# Side-chain edits in a minibinder against a Flavobacteriaceae ATP-grasp protein

The target was an ATP-grasp domain-containing protein from Flavobacteriaceae. Its site comprised strands with backbone edges available for pairing, flanked by helices and loops bearing both nonpolar and charged side chains.

Target sequence: MNEDGKLKTYETVEMEFNPNSNQVEFVISPANVSEEININAKKIASELAKKINLVGLLAVEMFLTSDKKILINEIAPRPHNSGHFSIDACSTSQFKQHINSIMNYELGETSHEKCAIMINLVGEENHNGKVKYENIDFIKNQNDVFIHLYGKKITRPNRKMGHVTVICDNFVEAYKKAKEIKNTIKVKSC

Starting minibinder, 64 residues: GAAEDEARYAAMTLRELAELLIDKIRTSDDAAEIFRIAGELLRRRRRGESDEDDRRWHDNVVRQ

Computed backbone of the complex, before any changes:
């Protein structure tokens, strides 16, 4: 970020949750919302960043209510799980952008051309101990699928151990592949 | 002050507090006030309060 307080926004993302576990199943970029809602969401986030004199990255979790109002649930002045898709989908990841901002370097582009869907790799229920990733080879050699393992040696139920990002031109294709990956890769203990 | 604000926020519904946050982002120059409201929202949602029919999404913003 330069001294003029310039800012950039990544695409609005949609988080889909498992209703039974209250866990994030998918992070989808761009969110399936109207252009009006997308513009207003970005405006609220930008206004907030200015008001708090943000240096670095800001993640703003929002709700769209049934009567079409945009409200804030949570703010996080740091890189966030909702932005992990940017590692593979954008020319400038949220992490590089965070450093660019703090170091007062020119901000990189935040746009992306293709649909991106991120899946968290979380520890399976009843699995505590040294991690073992089952079926990870399933996605080996796929050009549109990117795996990131965090190097954590011990898994626990619902512990975030890594993520996978699917990047495709077509949302339906991306979503189908993301569901297949989620159902196939398992994070277990030895 | 902060003590009076805490009592005021406690008397508000989750929806009223969320709407106050949006209003204060637009009208207040007091970052501490904005963080206090956001903190109260977070505390209530962690206690299991929520609006039905809500969809969640994030915007990631960078500013220097």
């Amino acid at each position: 970020m330069n001294e003029d307080g310039k800012l950039k926004t990544y695409e609005t993302v949609e988080m889909e949750f498992n209703p039974n576990s209250n866990q994030v199943e998918f992070v989808i970029s761009p969110a399936n919302v109207s252009e009006e809602i997308n513009i207003n969401a970005k405006k609220i986030a930008s206004e907030l960043a200015k008001k708090i004199n943000l240096v670095g990255l800001l993640a703003v979790e929002m709700f769209l209510t049934s009567d079409k109002k945009i409200l804030i649930n949570e703010i996080a002045p740091r890189p966030h799980n909702s932005g992990h898709f940017s590692i593979d989908a954008c020319s400038t990841s949220q992490f590089k952008q965070h450093i660019n901002s703090i170091m007062n370097y020119e901000l990189g582009e935040t746009s992306h051309e293709k649909c991106a869907i991120m899946i968290n790799l979380v520890g399976e229920e009843n699995h505590n101990g040294k991690v073992k990733y089952e079926n990870i080879d399933f996605i080996k050699n796929q050009n549109d699928v990117f795996i990131h393992l965090y190097g954590k040696k011990i898994t626990r139920p619902n512990r975030k151990m890594g993520h996978v990002t699917v990047i495709c031109d077509n949302f339906v294709e991306a979503y189908k592949k993301a569901k297949e990956i989620k159902n196939t890769i398992k994070v277990k203990s030895c | 002050g902060a003590a009076e604000d805490e009592a005021r926020y406690a008397a508000m519904t989750l929806r009223e507090l969320a709407e106050l946050l949006i209003d204060k982002i637009r009208t207040s120059d007091d970052a501490a006030e904005i963080f206090r409201i956001a903190g109260e929202l977070l505390r209530r949602r962690r206690r299991g309060e929520s609006d039905e029919d809500d969809r969640r999404w994030h915007d990631n913003v960078v500013r220097q």

The starting binder laid its second and third helices against the target and threaded a C-terminal strand between two stretches of target backbone. All structures and binding effects described here were computed, and none was measured. Each design was made by editing the template, meaning the best binder up to that point.

1. Changing arginine 55 to tryptophan left predicted binding unchanged. At the start of the binder's strand, both residues only grazed target Phe63 and Leu64, so the large ring apparently found little surface to bury. The template was kept.

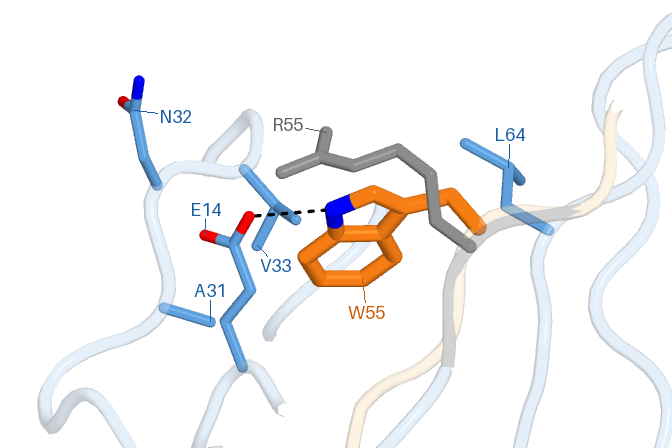
Arginine 55 to tryptophan near target Asn32, Val33 and Leu64, with the old side chain gray, the new one orange and target residues blue. Here and below, any dashes link polar atoms that lie close in one sampled model; the text counts only contacts that most of the models share.

2. Aspartate 53 to glutamate was computed to be neutral and was not adopted. The loop aspartate had brushed target Leu64 and Ser66, while the longer glutamate, with the same charge, made no lasting contact.

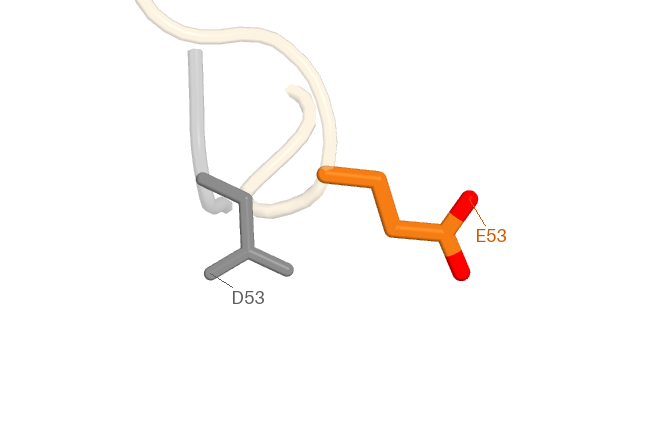
Aspartate 53 to glutamate, with the old binder laid onto the new pose and no target residue near enough to draw.

3. Isoleucine 22 to proline was expected to hurt binding and was discarded. Isoleucine had rested against target Ile44, Leu71 and Ile72. Proline lacks a backbone amide hydrogen and may have disrupted the second helix, although the new pose was too uncertain to interpret.

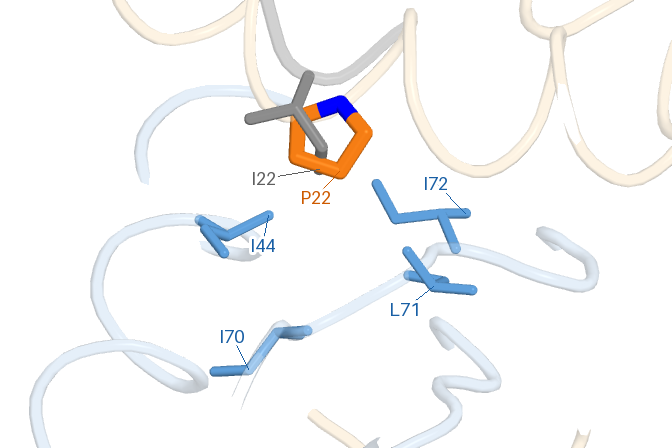
Isoleucine 22 to proline beside target Ile44, Leu71 and Ile72.

4. Together, isoleucine 22 to tyrosine and tryptophan 57 to valine made little difference to predicted binding. Tyrosine touched only target Ile44. Valine kept the backbone pairing with target Met62 and met Glu14, but no longer reached Phe63, Leu64 or Ile70. New packing by neighboring binder residues may have compensated, and neither edit was retained.

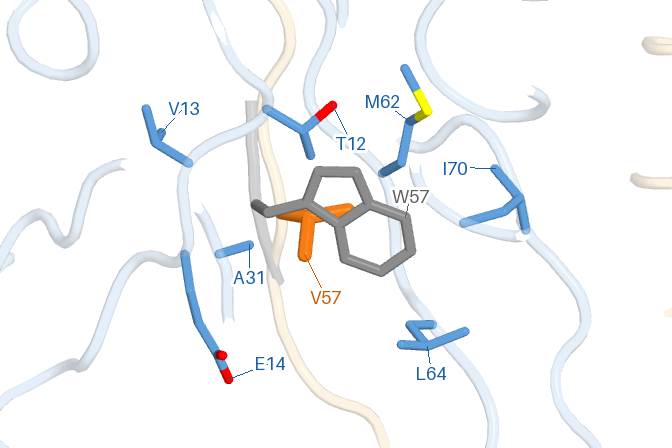
Tryptophan 57 to valine among target Thr12, Glu14, Met62 and Leu64.

5. With valine 62 changed to alanine, the design was about as likely to bind, by the model. Valine had lain against target Leu57 and Gln97, but the alanine variant could not be placed reliably, leaving this apparent tolerance doubtful. The template stood.

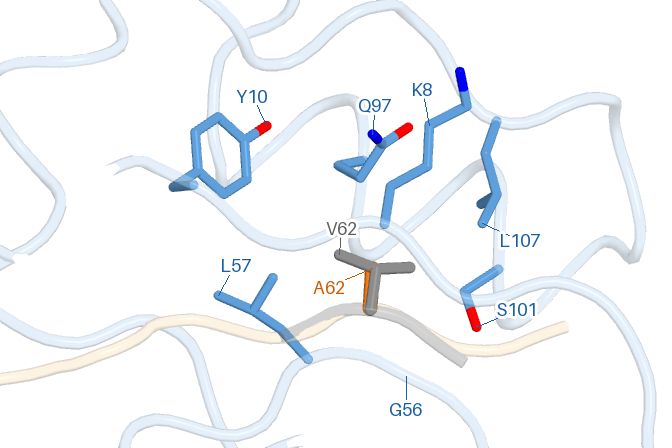
Valine 62 to alanine near target Lys8, Leu57 and Gln97.

6. Histidine 58 to alanine was predicted to boost binding greatly. Histidine had contacted target Met15, Val60 and His80 and hydrogen-bonded to Glu61 and Ser82. Alanine kept only the packing against target Met15 and the backbone pairing with Val13. A bulky polar ring may have cost more to bury here than its hydrogen bonds repaid, whereas a methyl group could let the strand settle. This design became the template.

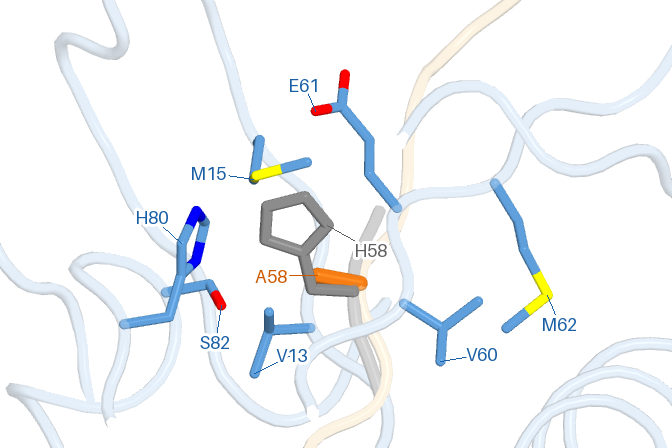
Histidine 58 to alanine among target Met15, Glu61, His80 and Ser82.

7. Combining leucine 42 to arginine, tryptophan 57 to leucine and aspartate 59 to valine improved predicted binding. Arginine, on the third helix, replaced packing against target Glu74 with a salt bridge. Leucine preserved tryptophan's contacts with target Thr12, Glu14, Val33 and Leu64, though not Phe63. Valine gave up a hydrogen bond to target Thr12 but reached Thr9 and Ala45. The contributions could not be separated here, and all three edits were carried forward.

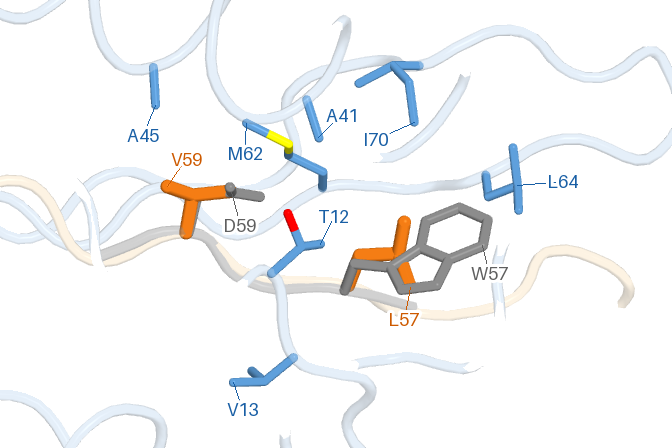
Tryptophan 57 to leucine and aspartate 59 to valine, with target Thr12, Ala45, Met62 and Leu64.

8. Arginine 42 to tyrosine had no appreciable effect on predicted binding, so arginine stayed. The ring leaned against target Glu74 in place of the salt bridge, suggesting that this charge pair was dispensable.

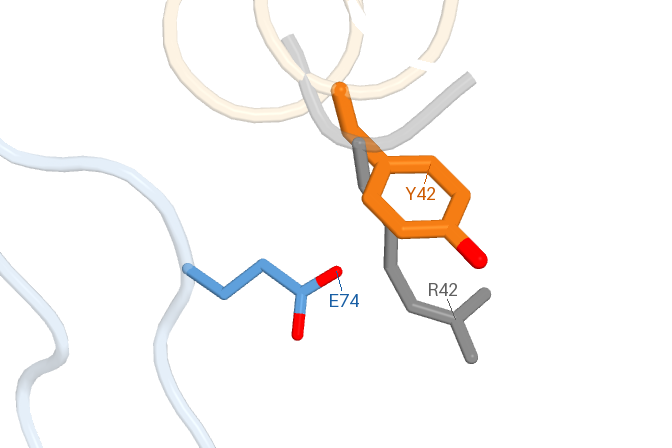
Arginine 42 to tyrosine beside target Glu74.

9. Returning valine 59 to aspartate was computed to be neutral. Aspartate recovered the hydrogen bond to target Thr12 and kept the backbone pairing with Val60, along with most of the packing. Valine remained in the template, but was probably not the main source of the gain in design 7.

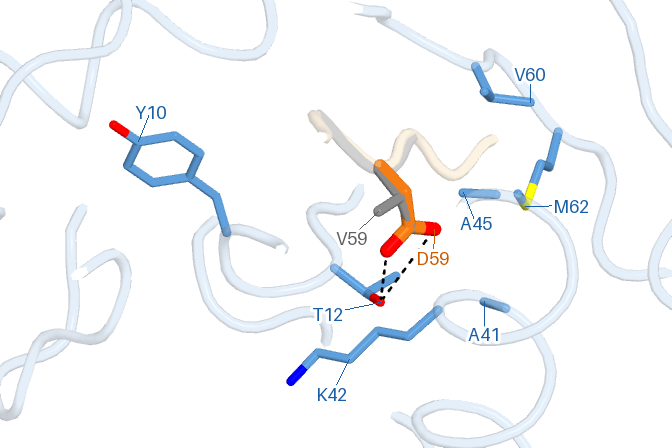
Valine 59 to aspartate near target Thr12, Ala41, Lys42 and Ala45.

10. Arginine 15 to aspartate, paired with arginine 56 to tyrosine, was predicted to diminish binding sharply. The first edit, on the second helix, removed a salt bridge to target Asp67 and loosened contact with Leu71. The second removed one to target Glu61, although tyrosine still lay against Met15, Phe17 and Phe63. Losing positive charge near these acidic groups was a plausible cause, but neither edit was tested alone. Both were dropped.

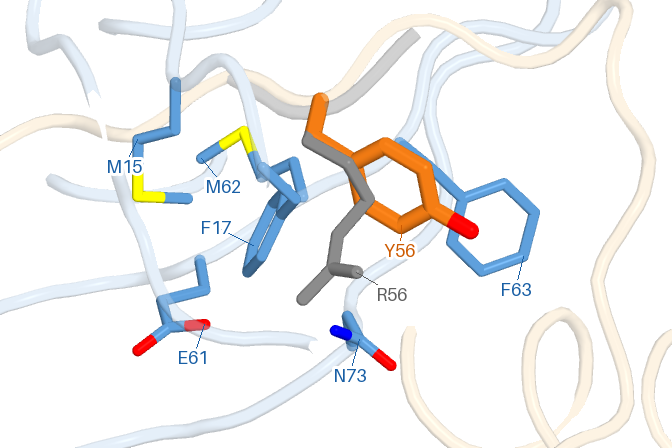
Arginine 56 to tyrosine among target Met15, Phe17, Glu61 and Phe63.

11. After the edit of glutamine 64 to arginine, predicted binding was essentially unchanged, and the template was retained. At the binder's C terminus, both residues paired with the backbone of target Lys6 and hydrogen-bonded to Asn104 and the Tyr105 backbone. Either long polar side chain seemed to serve.

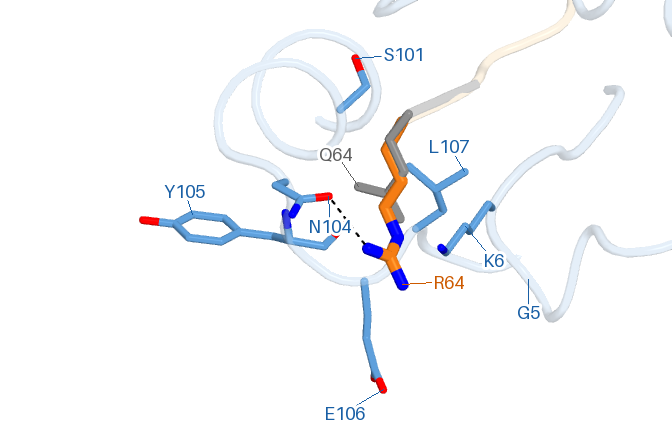
Glutamine 64 to arginine near target Lys6, Asn104 and Tyr105.

12. Aspartate 54 to tyrosine was computed to be favorable and entered the template. From the loop preceding the strand, both residues contacted target Phe63, Leu64 and Thr65, but an aromatic ring probably suited this largely nonpolar patch better than a carboxylate. Binder Asp51 also came against target Phe63, and binder Asp29 formed a salt bridge with target Lys51.

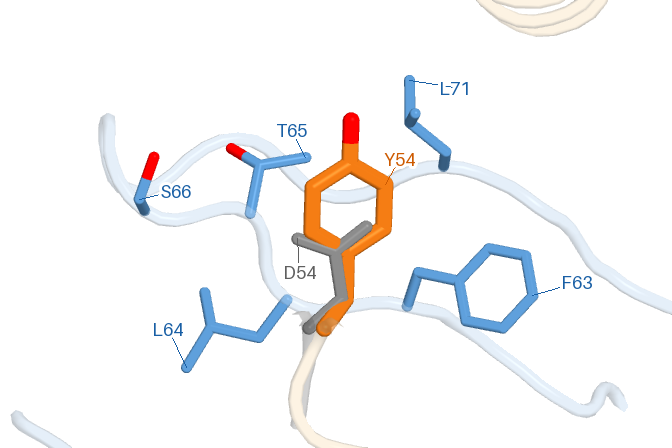
Aspartate 54 to tyrosine beside target Phe63, Leu64, Thr65 and Leu71.

13. Asparagine 60 to alanine was expected neither to help nor to hurt, and was not kept. Hydrogen bonds to target Ser82 and contact with Ala59 disappeared, while packing and backbone pairing with target Tyr10 persisted. The amide side chain appeared to add little on balance.

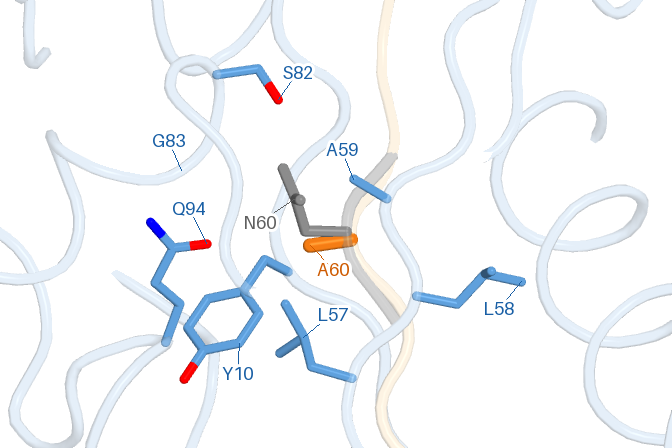
Asparagine 60 to alanine near target Tyr10, Ala59 and Ser82.

14. Changing alanine 18 to tyrosine made the design less likely to bind, by the model. Alanine had touched only target Leu71, whereas tyrosine also reached Phe63 and Ile72. However, binder Asp29 lost its salt bridge to target Lys51, and binder Arg45 changed hydrogen-bond partners. The ring may have been too large for the second helix to sit closely, and alanine was retained.

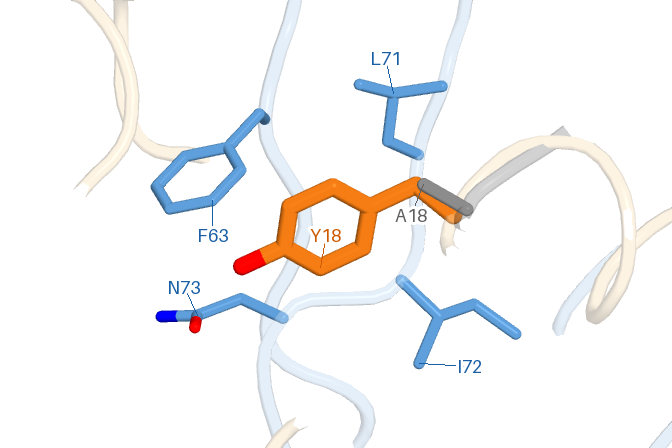
Alanine 18 to tyrosine beside target Phe63, Leu71 and Ile72.

15. Arginine 26 to tyrosine and alanine 38 to leucine were jointly expected to help. On the second helix, a hydrogen bond to target Asn40 and a salt bridge with Glu47 gave way to packing against Lys43, Ile44 and Glu47. On the third, leucine reached target Ile75, where alanine had lacked a stable contact. Either edit or both may have buried more nonpolar surface, and the pair joined the template.

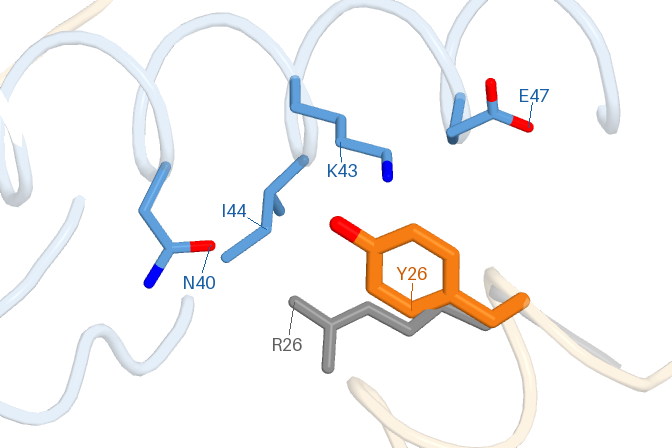
Arginine 26 to tyrosine near target Asn40, Lys43, Ile44 and Glu47.

16. Leucine 41 to arginine with glutamine 64 to methionine was computed to be strongly unfavorable. Leucine had skimmed target Ile72, and arginine found no steady partner. Methionine kept the terminal packing but lost hydrogen bonds to target Asn100, Asn104 and Tyr105. Binder Arg45 also lost its bonds to the target backbone at Ile72 and Asn73. The damage could have arisen in either region, and both edits were discarded.

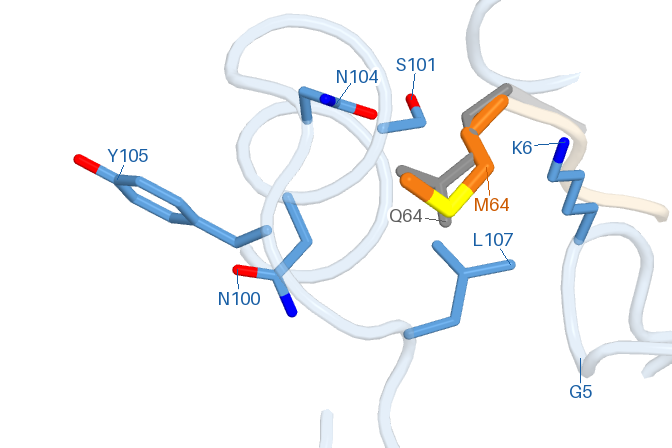
Glutamine 64 to methionine near target Asn100, Asn104 and Tyr105.

17. Valine 62 to isoleucine left predicted binding much as before, and valine stayed. Both residues contacted target Leu57, Gln97 and Leu107, with isoleucine trading packing against Lys8 for Tyr10. The extra carbon seemed to fit without benefit.

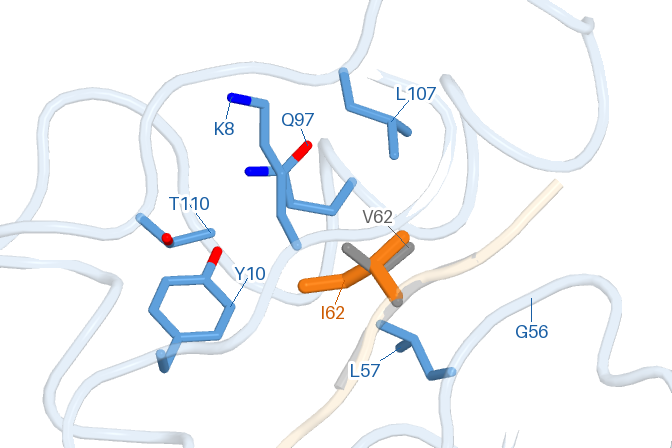
Valine 62 to isoleucine among target Tyr10, Leu57, Gln97 and Leu107.

18. Leucine 57 to arginine reduced predicted binding and was not adopted. Arginine gained a salt bridge with target Glu14 but lost contact with Thr12, while binder Arg55 lost a hydrogen bond to target Asn32 and packing against Leu64. Since tryptophan, valine and leucine had all been accommodated here, the surface around target Val33 and Leu64 probably preferred a nonpolar partner.

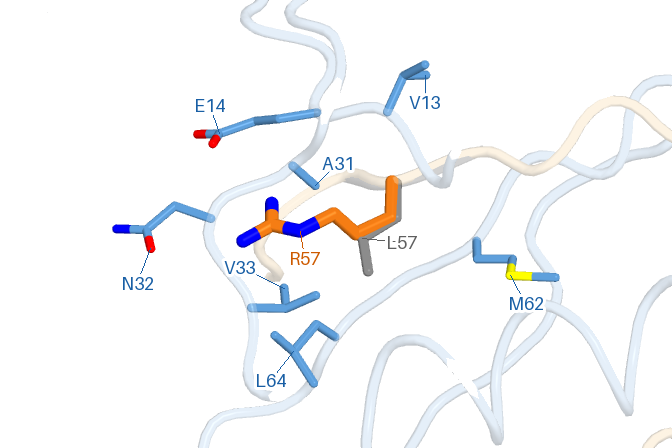
Leucine 57 to arginine near target Glu14, Val33 and Leu64.

The best design overall was design 15, whose predicted binding was greatly improved over the start and whose interface was modelled with confidence. It carried Tyr26, Leu38, Arg42, Tyr54, Leu57, Ala58 and Val59.

Final sequence: GAAEDEARYAAMTLRELAELLIDKIYTSDDAAEIFRILGELRRRRRRGESDEDYRRLAVNVVRQ

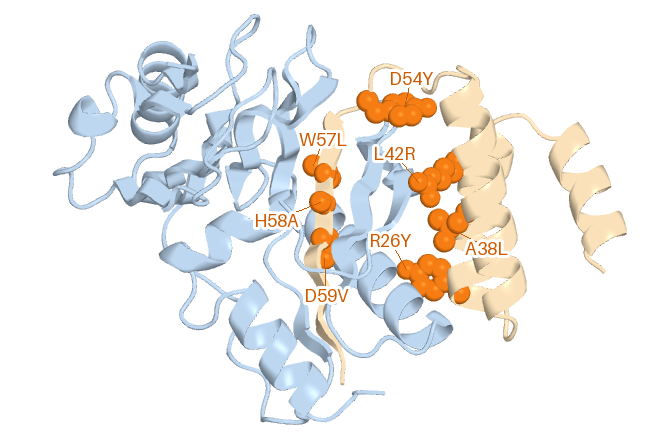
The final complex, with the target pale blue, the binder pale orange and side chains that differ from the start as orange spheres.

The predictions favored a binder whose residues 55 to 64 paired with the target backbone. Their clearest preference was for small alanine over histidine at binder position 58, followed by an aromatic ring at 54 and a nonpolar side chain at 57. Positions 42, 59 and 60 were permissive, position 62 accepted valine or isoleucine, and position 64 accepted either long hydrogen-bond donor tried. On the binder's helices, the predictions favored a small residue at 18, a helix-compatible packing residue at 22, and Tyr26 and Leu38 as a pair.

They disfavored proline at 22, a bulky ring at 18 and arginine at 57. They also weighed heavily against two combinations: replacing binder Arg15 and Arg56 with aspartate and tyrosine, and placing arginine at 41 with methionine at 64. For this target, predicted binding appeared to depend more on side chains of suitable size and polarity than on simply adding contacts.